Fitting a minibinder to an Archease domain-containing protein

The binder covers a patch of beta strands and an adjoining loop, where hydrophobic side chains lie among lysines and arginines. This surface belongs to an Archease domain-containing protein from unclassified Elusimicrobiota.

Target sequence: MGKEFKTISHTDDLGIVVYGKNLKELFESAAFGMFSLIAKPVKYSKMKFMSVTVTANNTEDLLIAYLNELQHYYSVRKILLRSSKIMFLSENKVSAKITGEEISKHVILNDIKSARYHDLKIVKTRAGYKTEIIFEV

Starting minibinder, 82 residues: MNVDSSEYDEILLAFRKPYKKDDEDASKILVTIETESGEPKEIPPDKDKKEQLKLLFKVFKEVMEEYPNEEVEIIFEDLNEQ

The two are predicted to dock like this:
Amino acid sequence: MGKEFKTISHTDDLGIVVYGKNLKELFESAAFGMFSLIAKPVKYSKMKFMSVTVTANNTEDLLIAYLNELQHYYSVRKILLRSSKIMFLSENKVSAKITGEEISKHVILNDIKSARYHDLKIVKTRAGYKTEIIFEV
Amino acid sequence: MNVDSSEYDEILLAFRKPYKKDDEDASKILVTIETESGEPKEIPPDKDKKEQLKLLFKVFKEVMEEYPNEEVEIIFEDLNEQ
């Protein structure tokens, strides 16, 4: 609960619209949304708890770099994100605690290779923040 | 703060997944907590699953406090299944 996203699909593109009442929650919702589209776990085996720190030149690039770092854990280390908590967030740096699950038996939903930077804008709204993220599949 | 409430929630969900609601004493789940530098910590099976879970949370909190910069792994092994 508290993770808000909507799936978008048009012209063979896959993506999400992400919401958060603040930027930390926007980042948390984006990670949750991306991984909700990647796989659906059906049996646990191992849980992993780790910290991740990512830097970038601005907040929009930072969000994409963060998502792609998490995707790297999935593609290389076979760690499926379960949750994340942003511990520190500035314009250029994010630190998060992540909880992942080592894949044993999962229903793979989409072969998402990365989050694509393509005119991504984080928009201030009355309720907080909103952004649209397109994935490379 | 070394452990967030969301981490406890994920542990609870993972701990409860292998158990059927009406099978309180059938399951033989061994839980192991591992770090990069520390000795593995075992939480042995307990027919009182609430007590096993309490011990699991206690040990997890202690490990996160002792090894705050390490990756921590929790391994759930069902000794009755292969």
């Amino acid at each position: 609960m508290g993770k808000e996203f909507k799936t978008i699909s048009h012209t063979d593109d896959l993506g999400i619209v992400v919401y958060g009442k603040n930027l930390k929650e926007l980042f948390e919702s984006a990670a949750f949304g991306m991984f909700s589209l990647i796989a659906k776990p059906v049996k646990y085996s191992k849980m992993k708890f780790m910290s991740v720190t990512v830097t970038a030149n601005n907040t929009e690039d930072l969000l994409i770099a963060y998502l792609n770092e998490l995707q790297h854990y999935y593609s290389v280390r076979k760690i499926l994100l379960r949750s994340s908590k942003i511990m520190f967030l500035s314009e250029n740096k994010v630190s998060a605690k992540i909880t992942g699950e080592e894949i044993s038996k999962h229903v793979i939903l989409n072969d998402i290779k990365s989050a694509r930077y393509h005119d991504l804008k984080i928009v201030k709204t009355r309720a907080g923040y909103k952004t649209e993220i397109i994935f490379e599949v | 703060m070394n452990v967030d409430s969301s981490e406890y929630d994920e542990i609870l969900l993972a701990f409860r997944k292998p158990y059927k609601k009406d099978d309180e004493d059938a399951s033989k789940i061994l839980v192991t907590i591992e770090t990069e530098s520390g000795e593995p910590k075992e939480i042995p099976p307990d027919k009182d699953k609430k007590e096993q879970l309490k011990l699991l949370f206690k040990v997890f909190k202690e490990v996160m406090e002792e090894y705050p910069n390490e990756e921590v792994e929790i391994i759930f092994e069902d000794l009755n299944e292969q």

Every structure and binding effect here is computed rather than measured. The binder's third strand pairs with a target strand, and its first helix lies alongside. Each design makes replacements in the baseline, the best binder so far, beginning with the starting sequence.

Problem: Do L to I at position 13 and E to H at position 73 undermine what the baseline does well?

Solution: Yes, predicted binding suffers greatly. In the baseline, L13 has no steady target contact, while E73 on the third strand forms salt bridges with target K46 and K48. The variant cannot be placed reliably, and neither replacement can be blamed alone.

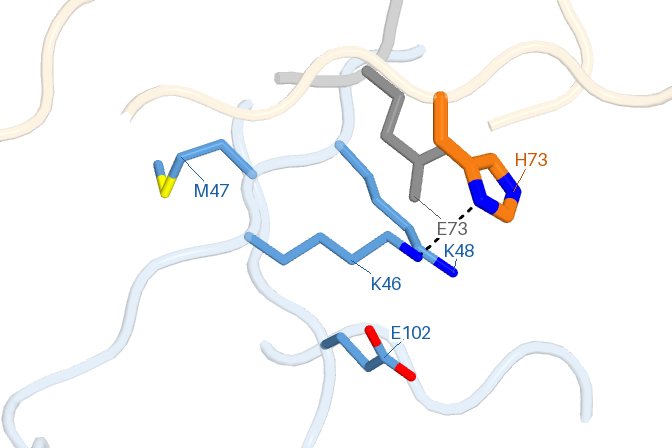
E to H at position 73, with the old side chain gray, the new one orange, and target K46, K48 and E102 blue. Each close-up shows one of several predicted models, with close polar atoms joined by dashes; the discussion ignores those that don't recur across predictions.

Problem: What affinity change is expected from E to K at position 7 and E to P at position 10?

Solution: A large predicted decrease. On the baseline's first helix, E7 rests against target F49 and E10 pairs with target R82. No dependable pose emerges. Lysine may suit this basic surface poorly, and proline may strain the helix.

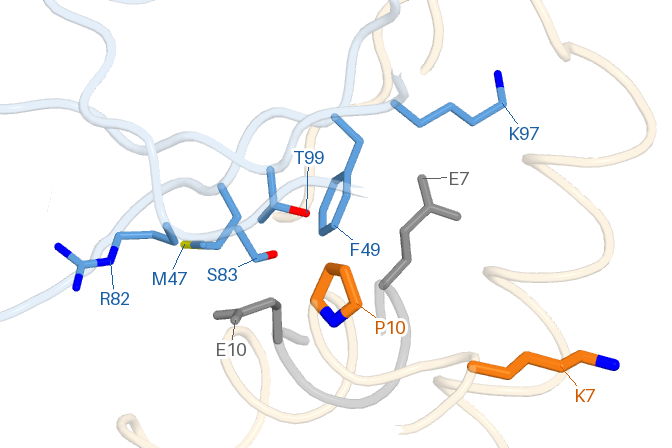
E to K at position 7 and E to P at position 10, with target F49, R82 and K97.

Problem: With K to Y at position 17 and I to V at position 75, is binding tightened or loosened?

Solution: Loosened, in the model. Binder Y17 reaches target P41 where lysine had no steady partner, and V75 keeps isoleucine's contact with target K46. The cost may lie elsewhere, as binder D4 and E7 lose their packing and E10 its salt bridge.

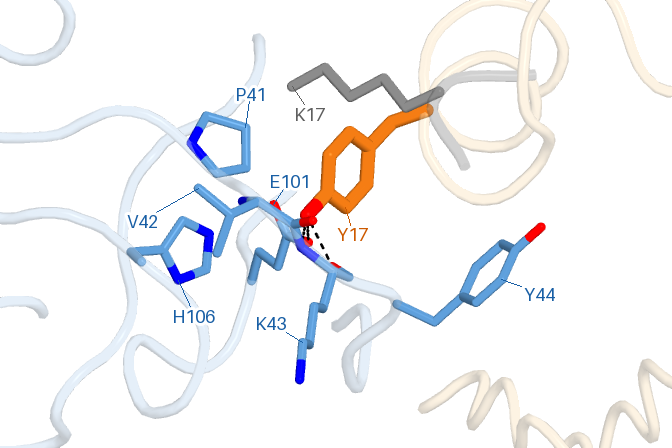
K to Y at position 17 near target P41 and Y44, with the old binder laid onto the new pose.

Problem: Does F to L at position 60 undermine the baseline?

Solution: Yes, severely by prediction, leaving no trustworthy pose. Binder F60 reaches from the second helix to target F49. Leucine is also hydrophobic, so the ring's size or flat shape probably matters.

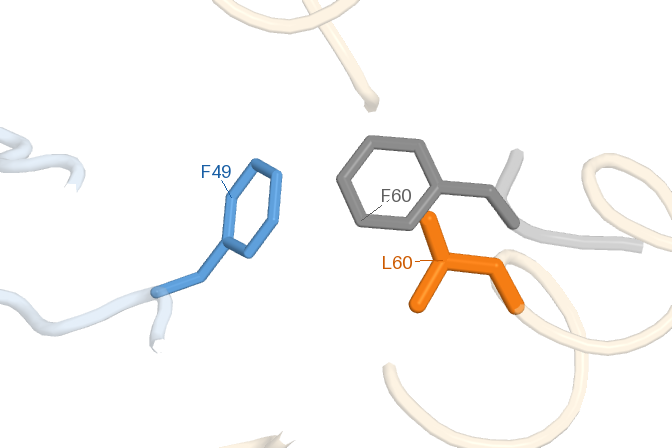
F to L at position 60, with target F49.

Problem: How is affinity expected to respond to A to S at position 14?

Solution: With a steep predicted fall. Binder A14, on the first helix, sits against target M47. A hydroxyl may be unwelcome in that nonpolar contact, though the variant gives no reliable pose to check.

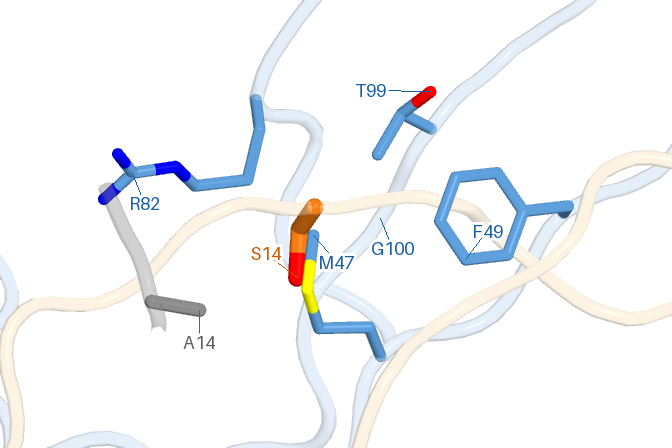
A to S at position 14, laid onto the earlier pose near target M47 and R82.

Problem: Do E to P at position 10 and I to L at position 74 tighten or loosen binding?

Solution: They loosen it, as modelled. Binder L74 keeps isoleucine's backbone hydrogen bond to target M47 and its contact with target F49. Binder P10 still touches target T99 but gives up the salt bridge to R82, and binder E7 leaves F49. The helix looks the likelier source of trouble.

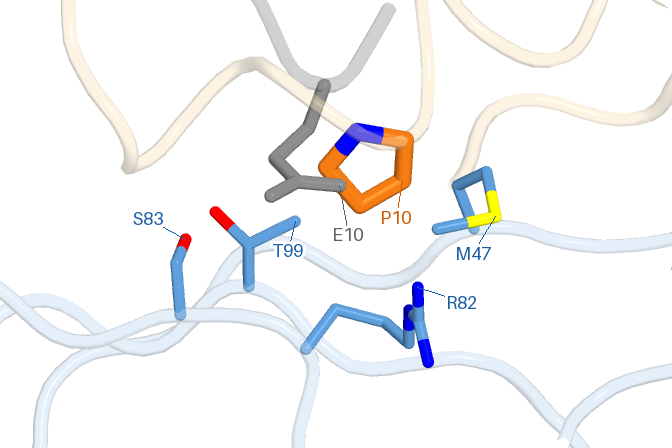
E to P at position 10, with target R82 and T99.

Problem: Is the baseline undermined by N to R at position 2 and E to L at position 10?

Solution: Yes, the prediction is far poorer, with no settled pose. Baseline N2, in a loop, makes a backbone hydrogen bond to target K97. Adding arginine while removing the acidic partner of target R82 may spoil the charge match.

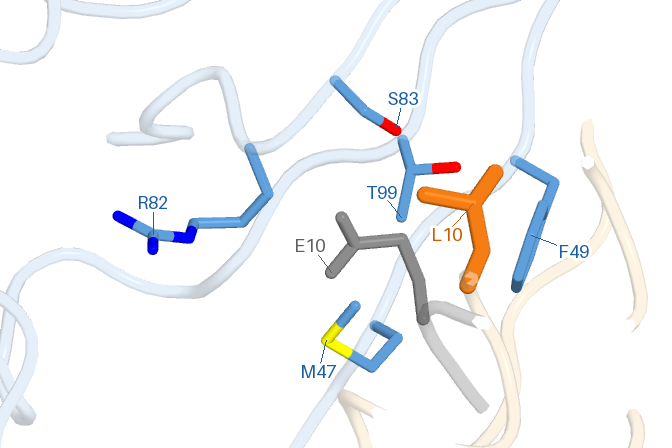
E to L at position 10, with target R82, S83 and T99.

Problem: What is the expected affinity change for I to N at position 11 with E to R at position 73?

Solution: A large computed decrease, and the binder's placement becomes uncertain. Baseline I11 lies against target F49, and E73 against target K46 and K48. Either a polar group by the ring or a positive charge by the lysines could be responsible.

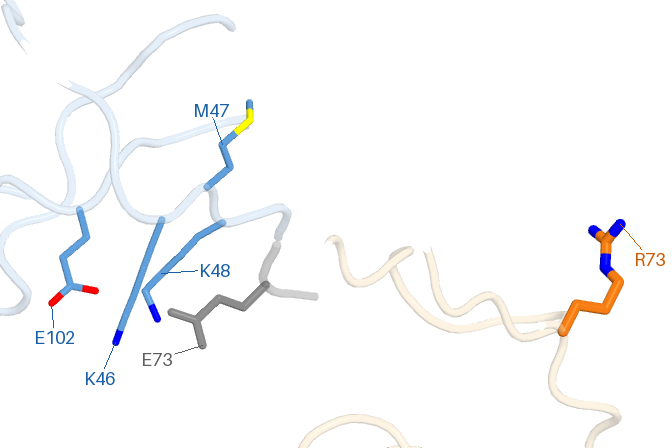
E to R at position 73, laid onto the earlier pose near target K46 and K48.

Problem: With E to S at position 10 and F to R at position 60, is binding tighter or looser?

Solution: Much looser, by prediction. Serine cannot form a salt bridge with target R82, and arginine replaces an aromatic partner of target F49. Both are plausible costs, but no credible pose is available to inspect.

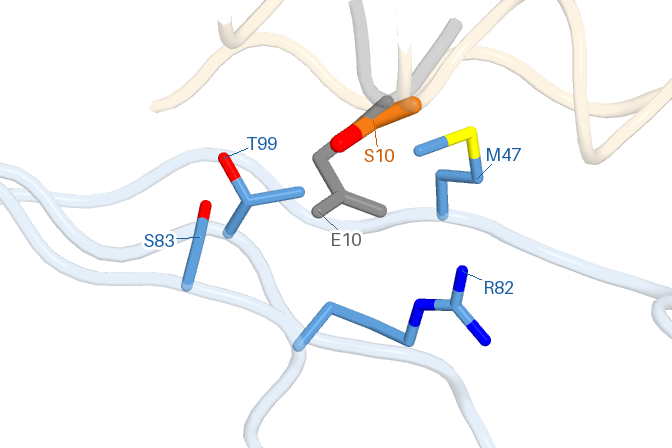
E to S at position 10, laid onto the earlier pose near target R82 and T99.

Problem: Do N to L at position 2 and E to H at position 7 undercut the baseline?

Solution: Yes, modelled binding weakens. Binder H7 keeps the contact with target F49 and adds K97, but L2 only grazes K97, losing the hydrogen bond. Binder D4 also leaves target K85, and binder F76 loses its backbone bond to target S45. These losses seem to outweigh the gain.

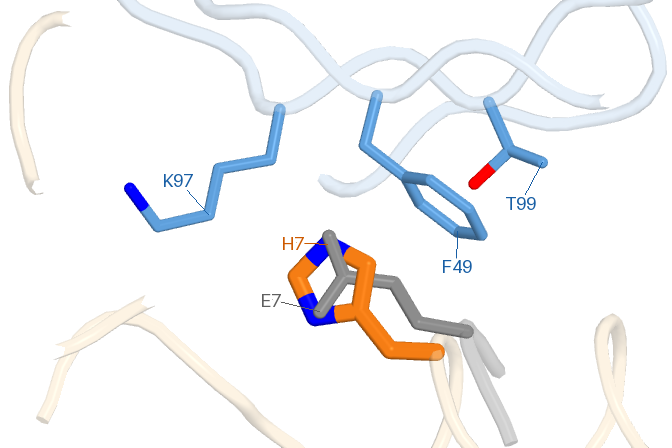
E to H at position 7, with target F49 and K97.

Problem: What should I to K at position 75 and F to H at position 76 do to affinity?

Solution: A decrease is predicted. On the baseline's third strand, I75 touches target K46 and F76 touches target M47. Lysine facing lysine may be unfavorable, but the variant's pose is too uncertain to tell.

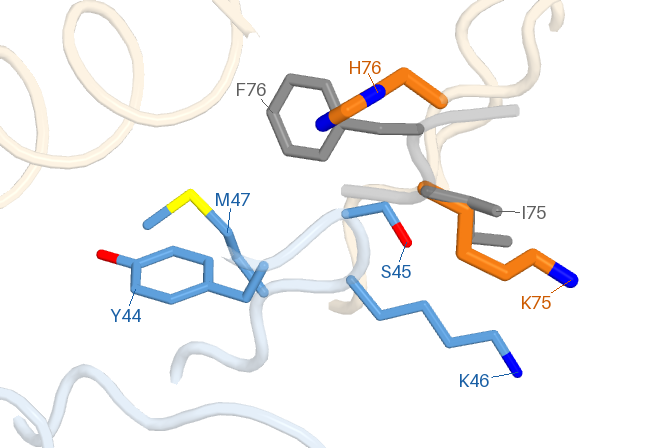
I to K at position 75 and F to H at position 76, with target S45, K46 and M47.

Problem: Is binding tightened or loosened by D to M at position 4 and E to A at position 71?

Solution: Loosened, according to the prediction. Both positions lie in binder loops. M4 loses aspartate's contact with target K85, while A71 still touches target M50 but forfeits salt bridges to target K48 and R77. One or both acids probably help hold this basic surface.

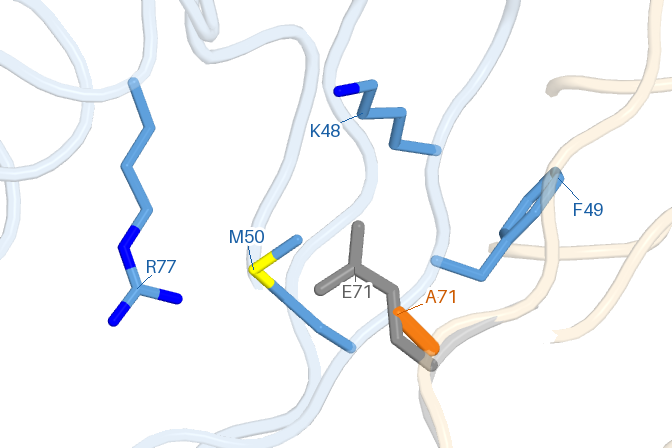
E to A at position 71, with target K48, M50 and R77.

Problem: Does E to T at position 73 undermine what the baseline does well?

Solution: No, it builds on it, improving predicted binding, and this design becomes the baseline. Binder T73 trades salt bridges with target K46 and K48 for a hydrogen bond to K48, while binder D4 slips from target K85. Threonine suits beta strands and removes a negative charge near target E102, which together may explain the gain.

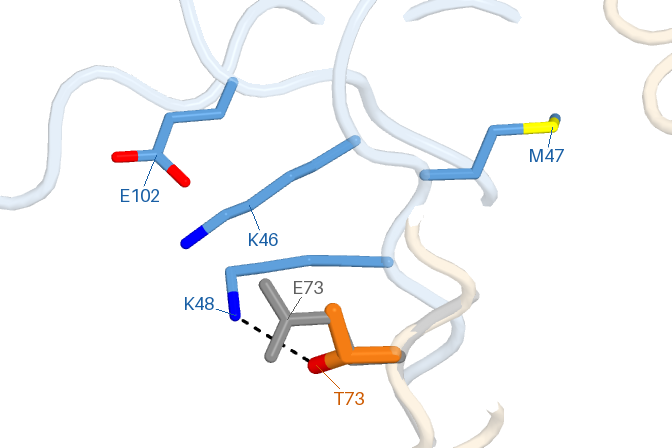
E to T at position 73, with target K46, K48 and E102.

Problem: What affinity change is expected from D to E at position 4 and S to T at position 6?

Solution: A predicted increase, so both join T73 in the baseline. Where binder D4 hardly met target K85, the longer E4 lies against K85, M87 and K97. Position 6, on the first helix, only brushes the target before and after. Binder E10 and K17 also gain contacts with target S83 and K43, respectively. Glutamate's reach may help, though neither replacement is tested alone.

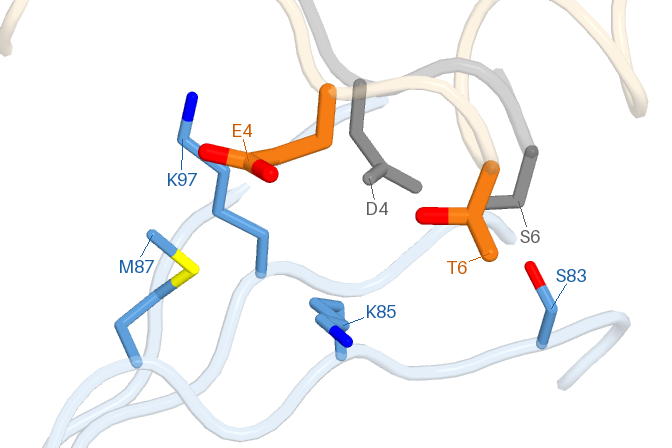
D to E at position 4 and S to T at position 6, with target K85, M87 and K97.

Problem: With T to F at position 73, is binding tightened or loosened?

Solution: Greatly loosened in the model, with no convincing pose. Phenylalanine cannot supply threonine's hydrogen bond to target K48, and its bulk may fit poorly beside the target's lysines.

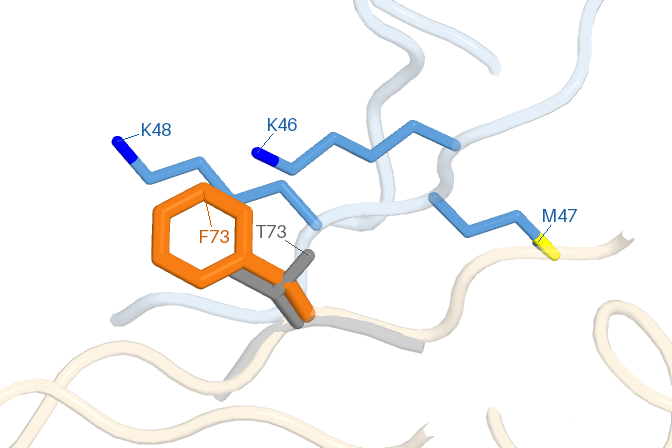
T to F at position 73, with target K46 and K48.

Problem: Does A to E at position 14 undermine the baseline?

Solution: Yes, predicted binding drops sharply. Binder E14 still touches target M47 and adds a backbone hydrogen bond to target Y44 and a salt bridge to R82. Yet the binder shifts, and its N2, E4 and E7 lose contacts with target K97, M87 and F49, respectively. Taken with the serine result, this suggests a site for something small and nonpolar.

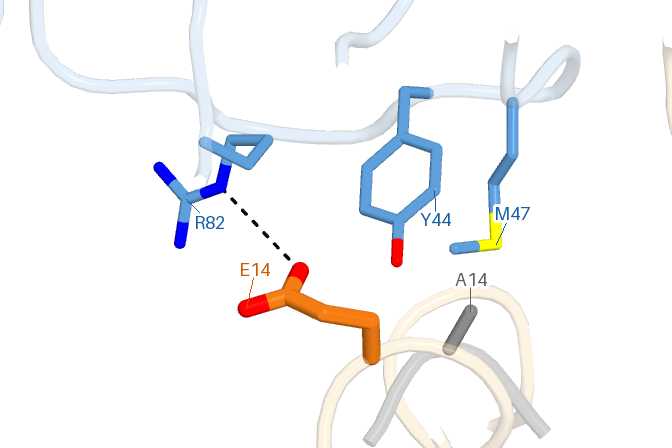
A to E at position 14, with target Y44, M47 and R82.

Problem: On the current baseline, what affinity change is expected from E to K at position 7 and E to P at position 10?

Solution: Again a large predicted decrease. Baseline E7 touches target F49 and now pairs with target K97, but K7 does neither. Binder P10 loses the salt bridge to target R82 and only skims S83. The pose shifts, suggesting that one or both glutamates help seat the helix.

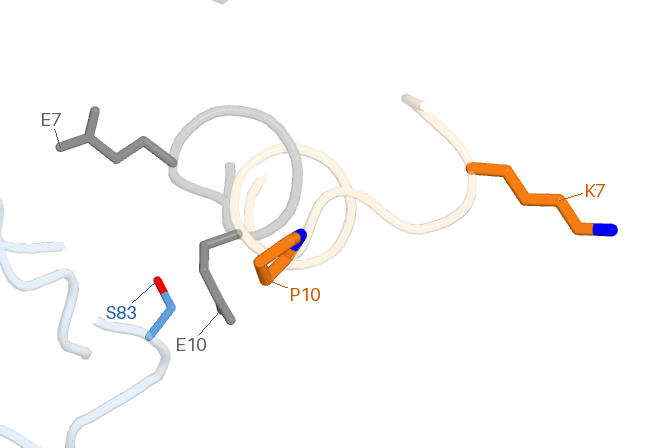
E to K at position 7 and E to P at position 10 near target S83, with the old binder laid onto the new pose.

Problem: Do N to A at position 2 and F to M at position 76 tighten or loosen binding?

Solution: They tighten it, as modelled, and both are kept. Binder A2 preserves the backbone hydrogen bond to target K97. Baseline F76 rests on target Y44 and M47, whereas M76 merely grazes target S45, and binder K17 leaves target K43. The contacts do not explain this improvement.

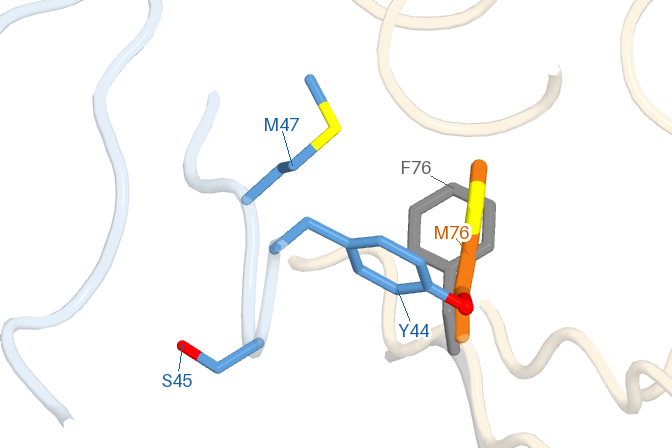
F to M at position 76, with target Y44, S45 and M47.

This design is the best overall. It carries A2, E4, T6, T73 and M76, has a confidently modelled interface, and is predicted to bind far better than the start.

Final sequence: MAVESTEYDEILLAFRKPYKKDDEDASKILVTIETESGEPKEIPPDKDKKEQLKLLFKVFKEVMEEYPNEEVTIIMEDLNEQ

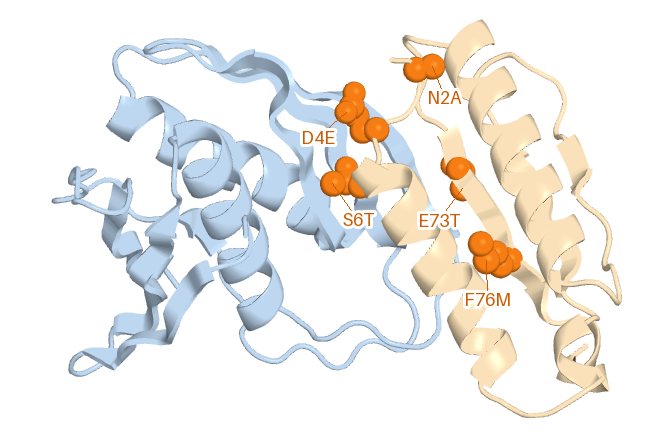
The whole final complex, with the target pale blue, the binder pale orange and side chains that differ from the start as orange spheres.

The predictions favor a binder whose V72 and I74 pair backbone to backbone with target F49 and M47. Hydrophobic I11 and I74 and aromatic F60 gather around target F49, while a small, nonpolar A14 fits against target M47. Around this center, binder glutamates meet the target's basic residues: E4 by K85 and K97, E7 with K97, E10 with R82, and E71 with K48 and R77. At binder position 73, close to target E102, a small, neutral hydrogen-bonding side chain is preferred over an acid.

The predictions disfavor leucine at binder position 60, polar or larger residues at 14, and a bulky ring at 73. On the less direct evidence of paired replacements, they also discourage proline in the first helix, removing the glutamates at 7, 10 or 71, and adding positive charge against this basic surface.